A binder for this site on the Actinomycetota pilus assembly protein CpaE faced two chemical demands at once. The site's strands presented backbone groups in need of hydrogen-bond partners, and around them lay hydrophobic side chains to be covered, bordered by charges of both signs.

Target sequence: MISVELATVLRDSGLPWRPALYDVFFIPDRGLDDRVFVLSDMTVDVQRLAGGAAITFNGAVEWSLDSILHGEVVWLPTEAQLRALIGDRLMALTRDEGEYVCAVDLGREIVEYRDRGASNAYGQAVLALLEFELLEPLRPERDAVGPFGRESQPDYSGF

Starting minibinder, 63 residues: GYSFEFLPLDDDYALLLASPEDEEGERVRVATFVPKEVREEVASILSRSEAALEELFRRVLSQ

The two are predicted to dock like this:
Amino acid sequence: MISVELATVLRDSGLPWRPALYDVFFIPDRGLDDRVFVLSDMTVDVQRLAGGAAITFNGAVEWSLDSILHGEVVWLPTEAQLRALIGDRLMALTRDEGEYVCAVDLGREIVEYRDRGASNAYGQAVLALLEFELLEPLRPERDAVGPFGRESQPDYSGF
Amino acid sequence: GYSFEFLPLDDDYALLLASPEDEEGERVRVATFVPKEVREEVASILSRSEAALEELFRRVLSQ
Repeated sequence: MISVELATVLRDSGLPWRPALYDVFFIPDRGLDDRVFVLSDMTVDVQRLAGGAAITFNGAVEWSLDSILHGEVVWLPTEAQLRALIGDRLMALTRDEGEYVCAVDLGREIVEYRDRGASNAYGQAVLALLEFELLEPLRPERDAVGPFGRESQPDYSGF
Repeated sequence: GYSFEFLPLDDDYALLLASPEDEEGERVRVATFVPKEVREEVASILSRSEAALEELFRRVLSQ
């Protein structure tokens, strides 16, 4: 899993988050710093019955949770989510004696990011893409992952 | 069992946090969104019936 420190830097660097079922997050500065939470796809509601009100869980979340959660929590993206954020710029992930090496196409050069954890290697790559303004924003619909228009194939020469 | 915590996010919204009470650490902590319209009523109900909430929450997790 990505470190809390790197995830916090990603949030502070402008990593967009569209909260969804099973997303993992951390809540800083509320006495919960040693805990991570999984987001439910439910919302809490109240059902009124003849005998009084009862808490229920509704099955559909259709809220702009990104604006509500922004600044209050830190998203801990999974390895797969980090890899999807890198997208077509990901050239390779390799192993080198206890380290993962993530090779990423920054346009002018290919740069490698190393860590003992694969998620942190990917996370460093995502941070670089954010800092160079190369990370495309997530789409509101779930179709931002696939190619719906033109996409460049990566040209991974010289690696 | 679960312990439940009502976490205000801002003036209008909250999370309902559920943490497993056992120390084995095999169950996950879950956050569920509490919308503005029900925030205060949910807080009031929670003070009365934590055991019923735990059972309902287990059903959500098993789906």

The binder had three strands followed by two helices. Each trial made one or more swaps in the working design, the best-ranked variant up to that point. All structures and binding outcomes here were predicted by computation, and none came from an assay.

## Trial 1: I45F

I45F enlarged a first-helix residue that rested against target V46, A53 and I55. Predicted engagement fell relative to the working design, and the swap was dropped. The variant could not be placed reliably on the target, perhaps because a rigid ring fitted poorly among these aliphatic side chains.

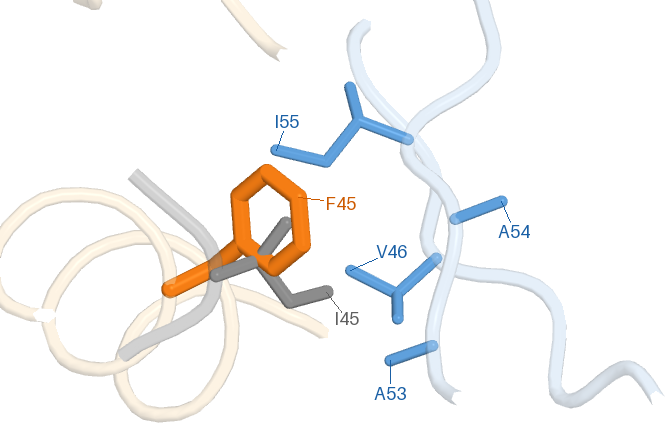
I45F beside target V46, A53, A54 and I55, with the old side chain gray, the new one orange and target residues blue. In every panel, a dashed line is a polar contact in that particular model; the discussion ignores those that don't recur across predictions.

## Trial 2: D11R

D11R reversed the charge of a loop residue that had no lasting contact with the target. In silico, affinity improved, and R11 entered the working design. The arginine found no steady partner either, so direct contacts did not explain the gain.

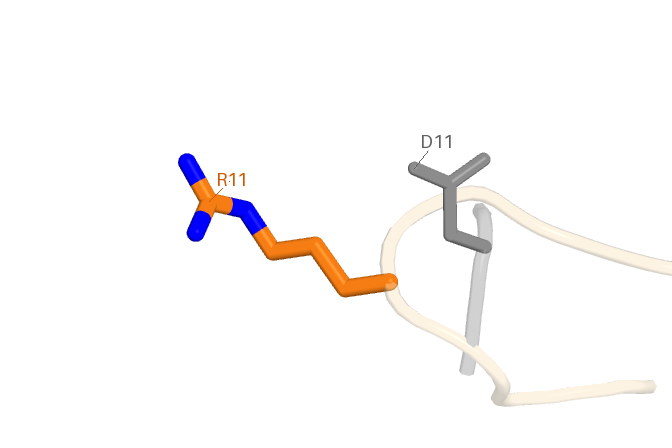
D11R, with the old binder overlaid on the new pose and no target residue near enough to draw.

## Trial 3: A31E

A31E altered a third-strand residue that touched target F25 and formed backbone hydrogen bonds with target V38 and S40. The variant showed far poorer predicted binding and was set aside. No dependable pose emerged. Glutamate probably forced bulk and a buried charge into the tight space where the strands paired.

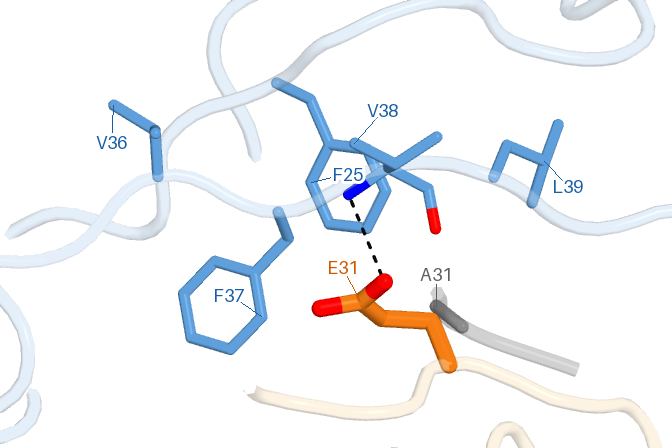
A31E with target F25 and V36 through L39.

## Trial 4: L61M

L61M changed a second-helix residue with no stable target contact. Computed binding was essentially unaltered, so L61 stayed. Methionine also lacked a partner, and a new contact between binder V60 and target M42 brought no evident benefit.

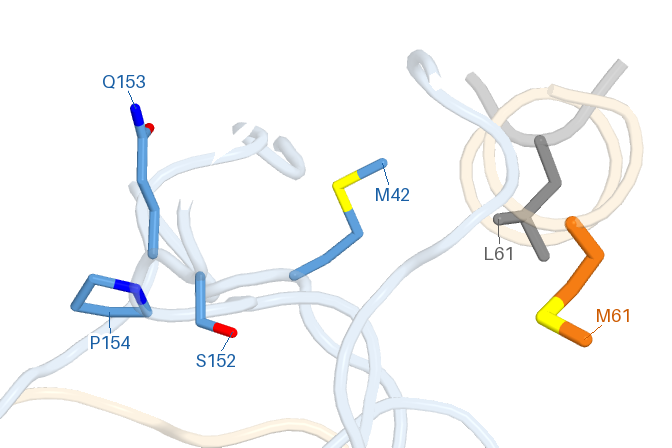
L61M near target M42, S152, Q153 and P154.

## Trial 5: R29Q

R29Q neutralized a third-strand arginine that lay against target F37 and the like-charged R35, its backbone bonded to target V38. Predicted engagement dropped sharply, and R29 was retained. The variant's placement was uncertain. Arginine's long side chain and flat tip may have been worth more in packing than its charge cost in repulsion.

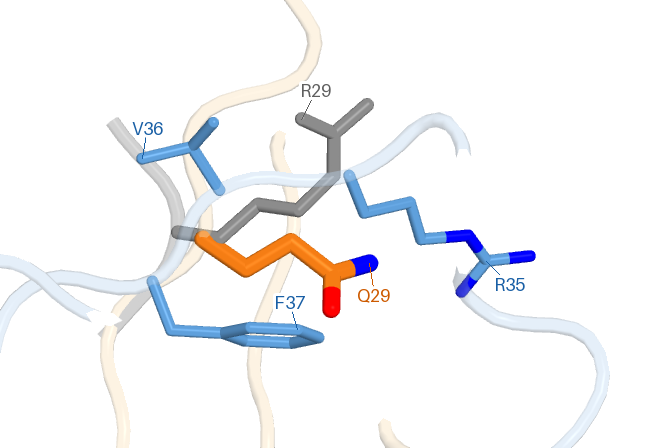
R29Q beside target R35, V36 and F37.

## Trial 6: E5W, L17V, L61D

E5W, L17V and L61D came together. Binder E5 had grazed target L32 and R35, binder L17 had met target I27 and F37, and binder L61 had no regular partner. Modelled affinity declined steeply, and none was kept. No reliable complex formed. Lost hydrophobic packing at position 17 was one possible cause, but the effects could not be separated.

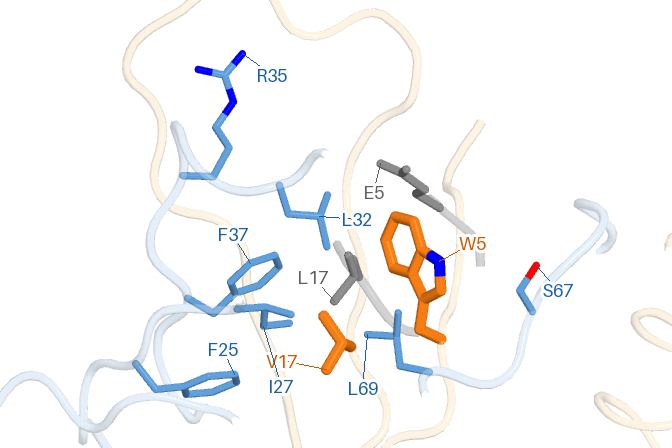
L17V and E5W among target F25, I27, L32, R35 and F37.

## Trial 7: V30R, L53H, L61F

V30R replaced a contact with target S40, L53H replaced one with target I55 and F57, and L61F changed an unengaged residue. The variant showed much poorer computed binding and was discarded. It had no trustworthy pose. Polar histidine on a hydrophobic patch or bulky arginine beside the paired strands could have been responsible.

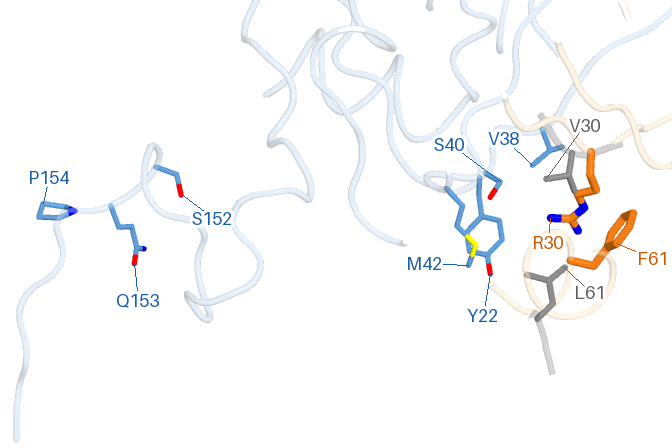
V30R and L61F with target Y22, V38, S40 and M42.

## Trial 8: F33I

F33I removed a third-strand ring that touched target L65 and I68, at a position backbone-bonded to target V44. Computed binding was about the same, and F33 stayed. In a shifted pose, isoleucine kept that bond, added one to target M42 and touched target T43, while binder L7 and P8 lost contacts. The gains and losses plausibly cancelled.

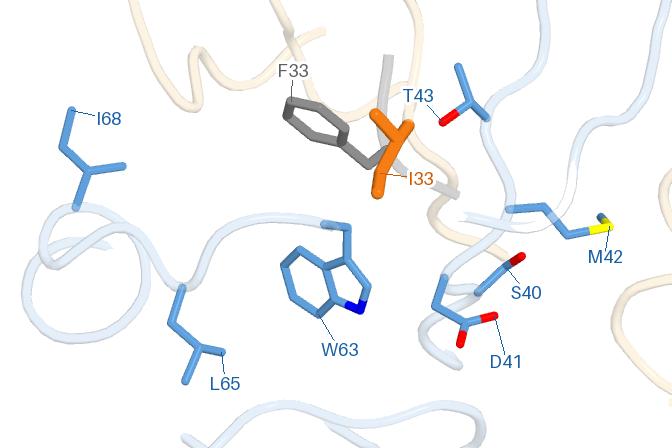
F33I with target M42, T43, W63, L65 and I68.

## Trial 9: F57M

F57M replaced the binder's second-helix F57, which leaned on the target's own F57. Predicted engagement improved, and the swap was carried forward. Methionine made no persistent contact, but binder F33 gained target L39 and L69 and a backbone bond to target M42, while some other contacts lapsed. The benefit may have come indirectly, from better seating of the third strand.

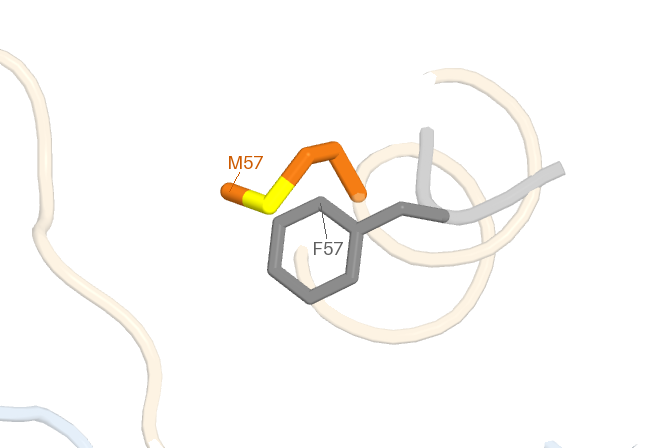
F57M, with the old binder overlaid on the new pose and no target residue within drawing range.

## Trial 10: L56V

L56V shortened a second-helix residue that touched target F57. In silico, affinity declined, and the working design kept L56. Valine reached target I55 and F57, but binder F33 lost the contacts it had just gained, suggesting that the cost arose in how the strand sat.

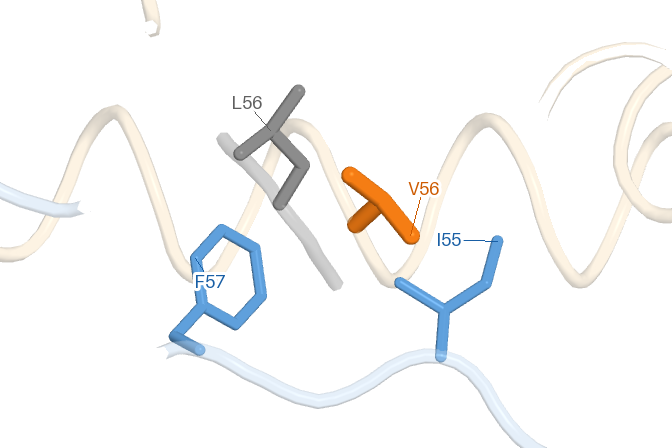
L56V beside target I55 and F57, with the old binder overlaid on the new pose.

## Trial 11: R29K, I45V, L56P

R29K changed the residue lying on target R35 and F37, I45V the one on target A53, A54 and I55, and L56P the one on target F57. The variant showed far poorer predicted binding and was dropped. Lysine and valine preserved most of their local contacts, whereas proline lost target F57, and binder F33 again shed contacts. Proline, lacking a backbone NH, may have disrupted the second helix, though it was not tested alone.

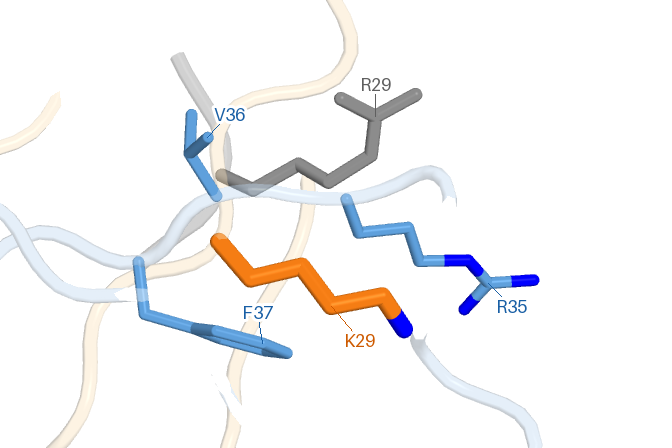
R29K next to target R35, V36 and F37.

## Trial 12: D10P

D10P replaced a loop aspartate whose backbone hydrogen-bonded to target E72, with the two negative charges close together. Computed binding tightened, and P10 joined the working design. Proline rested against target E72, while binder L9 gained target L69 and binder F33 gained target V61. Relief of repulsion and a stiffer loop were both plausible reasons.

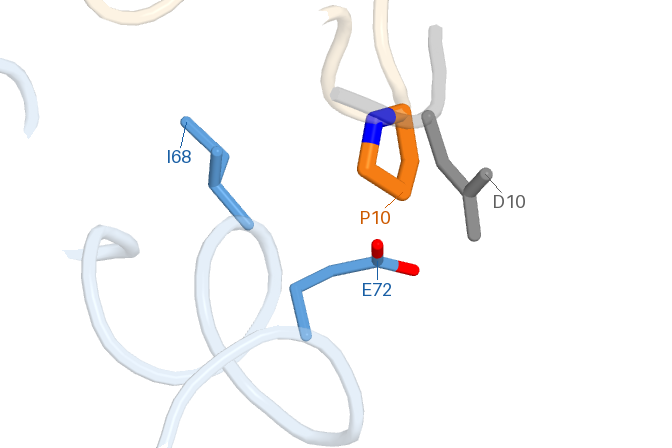
D10P with target I68 and E72.

## Trial 13: L56V

L56V again shortened the leucine on target F57, now with P10 in the binder. Predicted engagement improved, and the swap was kept. Valine touched target V44 and F57. Elsewhere, binder E5 formed a salt bridge with target R35, and binder P35 and A51 reached target D45 and F159, respectively, although some packing was lost. Since only D10P distinguished this from trial 10, valine's value apparently depended on how the rest of the binder sat.

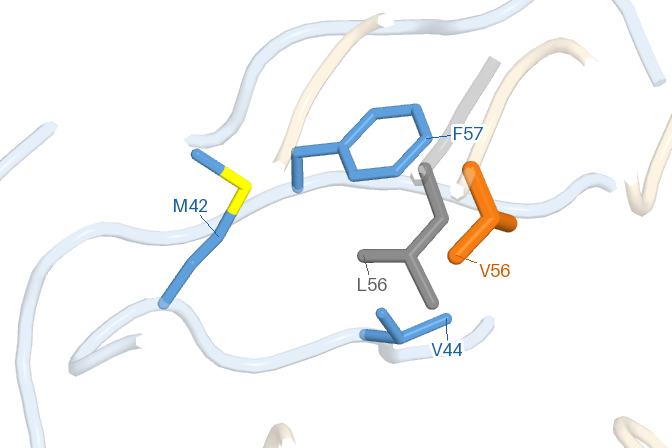
L56V among target M42, V44 and F57.

## Trial 14: L61M

L61M was repeated, with the leucine now just brushing target Y22. In silico, affinity was on par with the working design, which stayed unchanged. Methionine held no contact, consistent with a peripheral position in this pose.

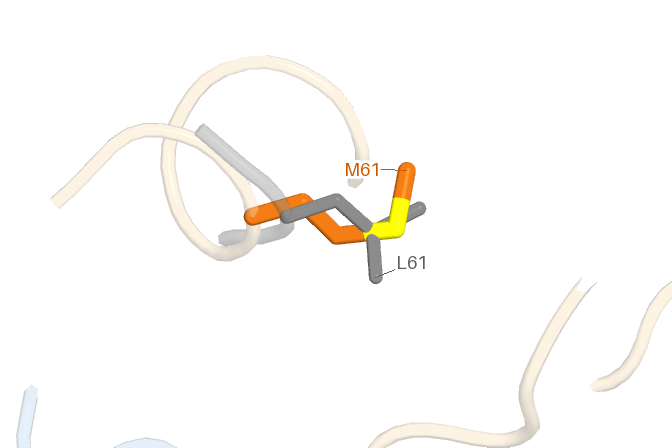
L61M, with no target residue close enough to show.

## Trial 15: L7R, P8A, Q63I

L7R changed a first-strand residue on target I27 and R30, and P8A changed its neighbor, which skimmed target E72. Q63I replaced the terminal residue, which touched target L21 and M42 and hydrogen-bonded to target Y22. The variant showed much poorer modelled binding and was not kept. Arginine formed a salt bridge with target E72 but left target I27 and sat near the positive target R30. Binder A8 and I63 engaged nothing steadily. Repulsion and lost contacts at either end could all have contributed.

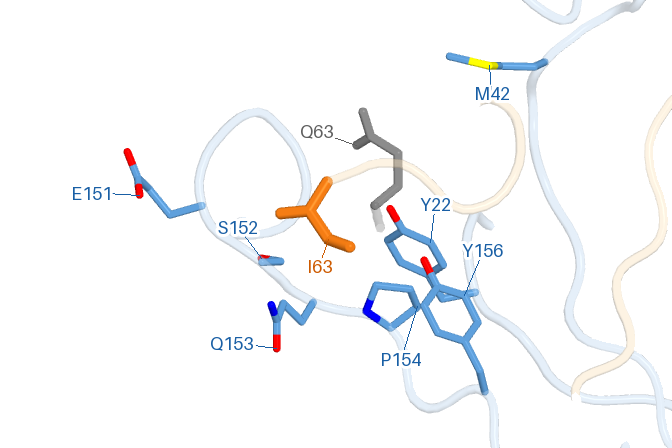
Q63I near target Y22, M42, E151 through P154, and Y156.

## Trial 16: P35I

P35I replaced the loop proline just after the third strand, which contacted target T43 and D45. Computed binding was far weaker, so P35 remained. No convincing pose was found. Proline's ring may have held the backbone in the turn needed to present the first helix.

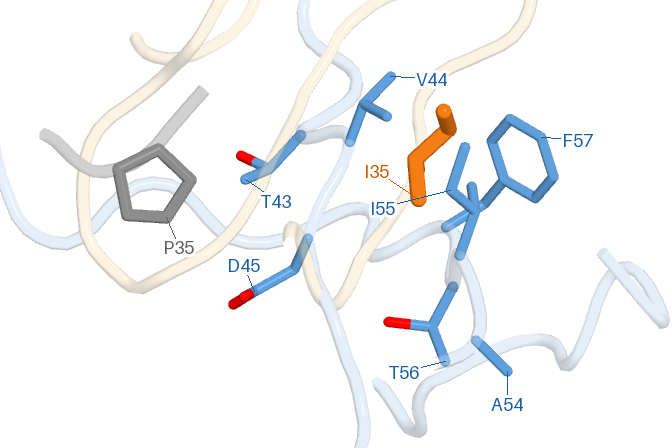
P35I overlaid on the earlier design's pose, near target T43, V44, D45, I55 and F57.

## Trial 17: D12A, V60A, L61M

D12A removed a second-strand aspartate that hydrogen-bonded to target W63 but lay near the negative target E62. V60A trimmed a residue on target S40, and L61M changed the one grazing target Y22. Predicted engagement improved, and all three were adopted. Binder A12 met target I68, the backbones of binder A60 and M61 bonded to target S40 and Y22, respectively, and binder L7 and P8 gained contacts. Less repulsion or a closer approach of the helix end might have helped, but no swap could be credited individually, and L61M alone had twice made little difference.

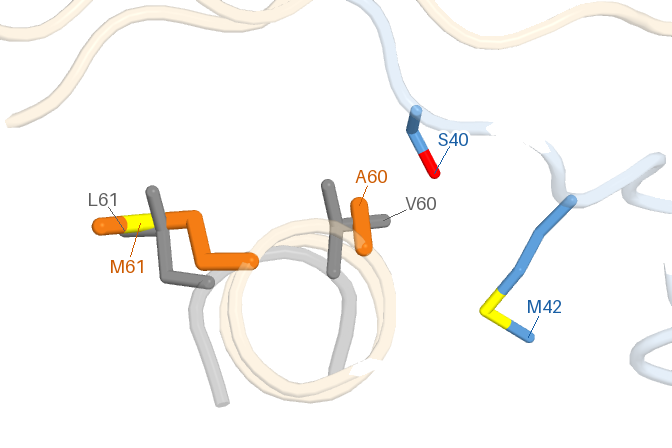
V60A and L61M with target S40 and M42.

## The resulting design

The best design overall came from trial 17 and ranked far above the start in predicted binding. It carried D10P, D11R, D12A, L56V, F57M, V60A and L61M.

Final sequence: GYSFEFLPLPRAYALLLASPEDEEGERVRVATFVPKEVREEVASILSRSEAALEEVMRRAMSQ

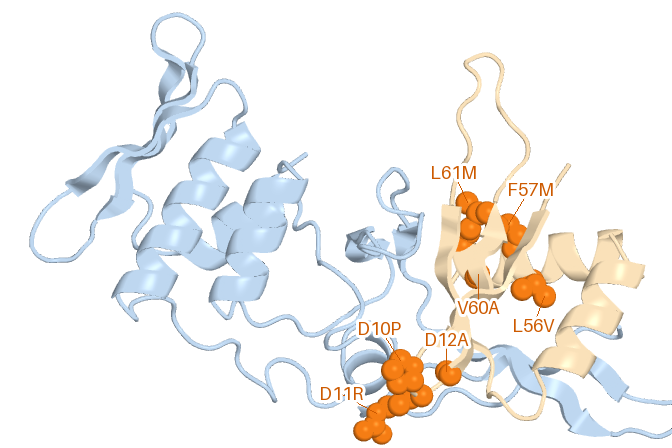
The whole final complex, with the target pale blue, the binder pale orange and side chains that differ from the start as orange spheres.

## What the target wanted

The predictions favored a binder whose third strand paired with the target backbone at V38, S40 and V44. Along that stretch of the binder, they preferred long arginine to glutamine at 29, small alanine to glutamate at 31, and proline to isoleucine at 35. Position 33 accepted either of the hydrophobic residues tried.

The helices covered target I55 and F57 with aliphatic side chains: isoleucine at binder position 45, and leucine or valine at 56, depending on context. Methionine outranked phenylalanine at binder position 57. Near target E62 and E72, the favored designs had shed the aspartates at binder positions 10 to 12.

The predictions argued against charged bulk at 31, an aromatic ring at 45, and removing R29 merely because it neighbored a like charge. More tentatively, since these came only in combined swaps, they disfavored polar replacements for binder L7 and L53 and a proline within the second helix.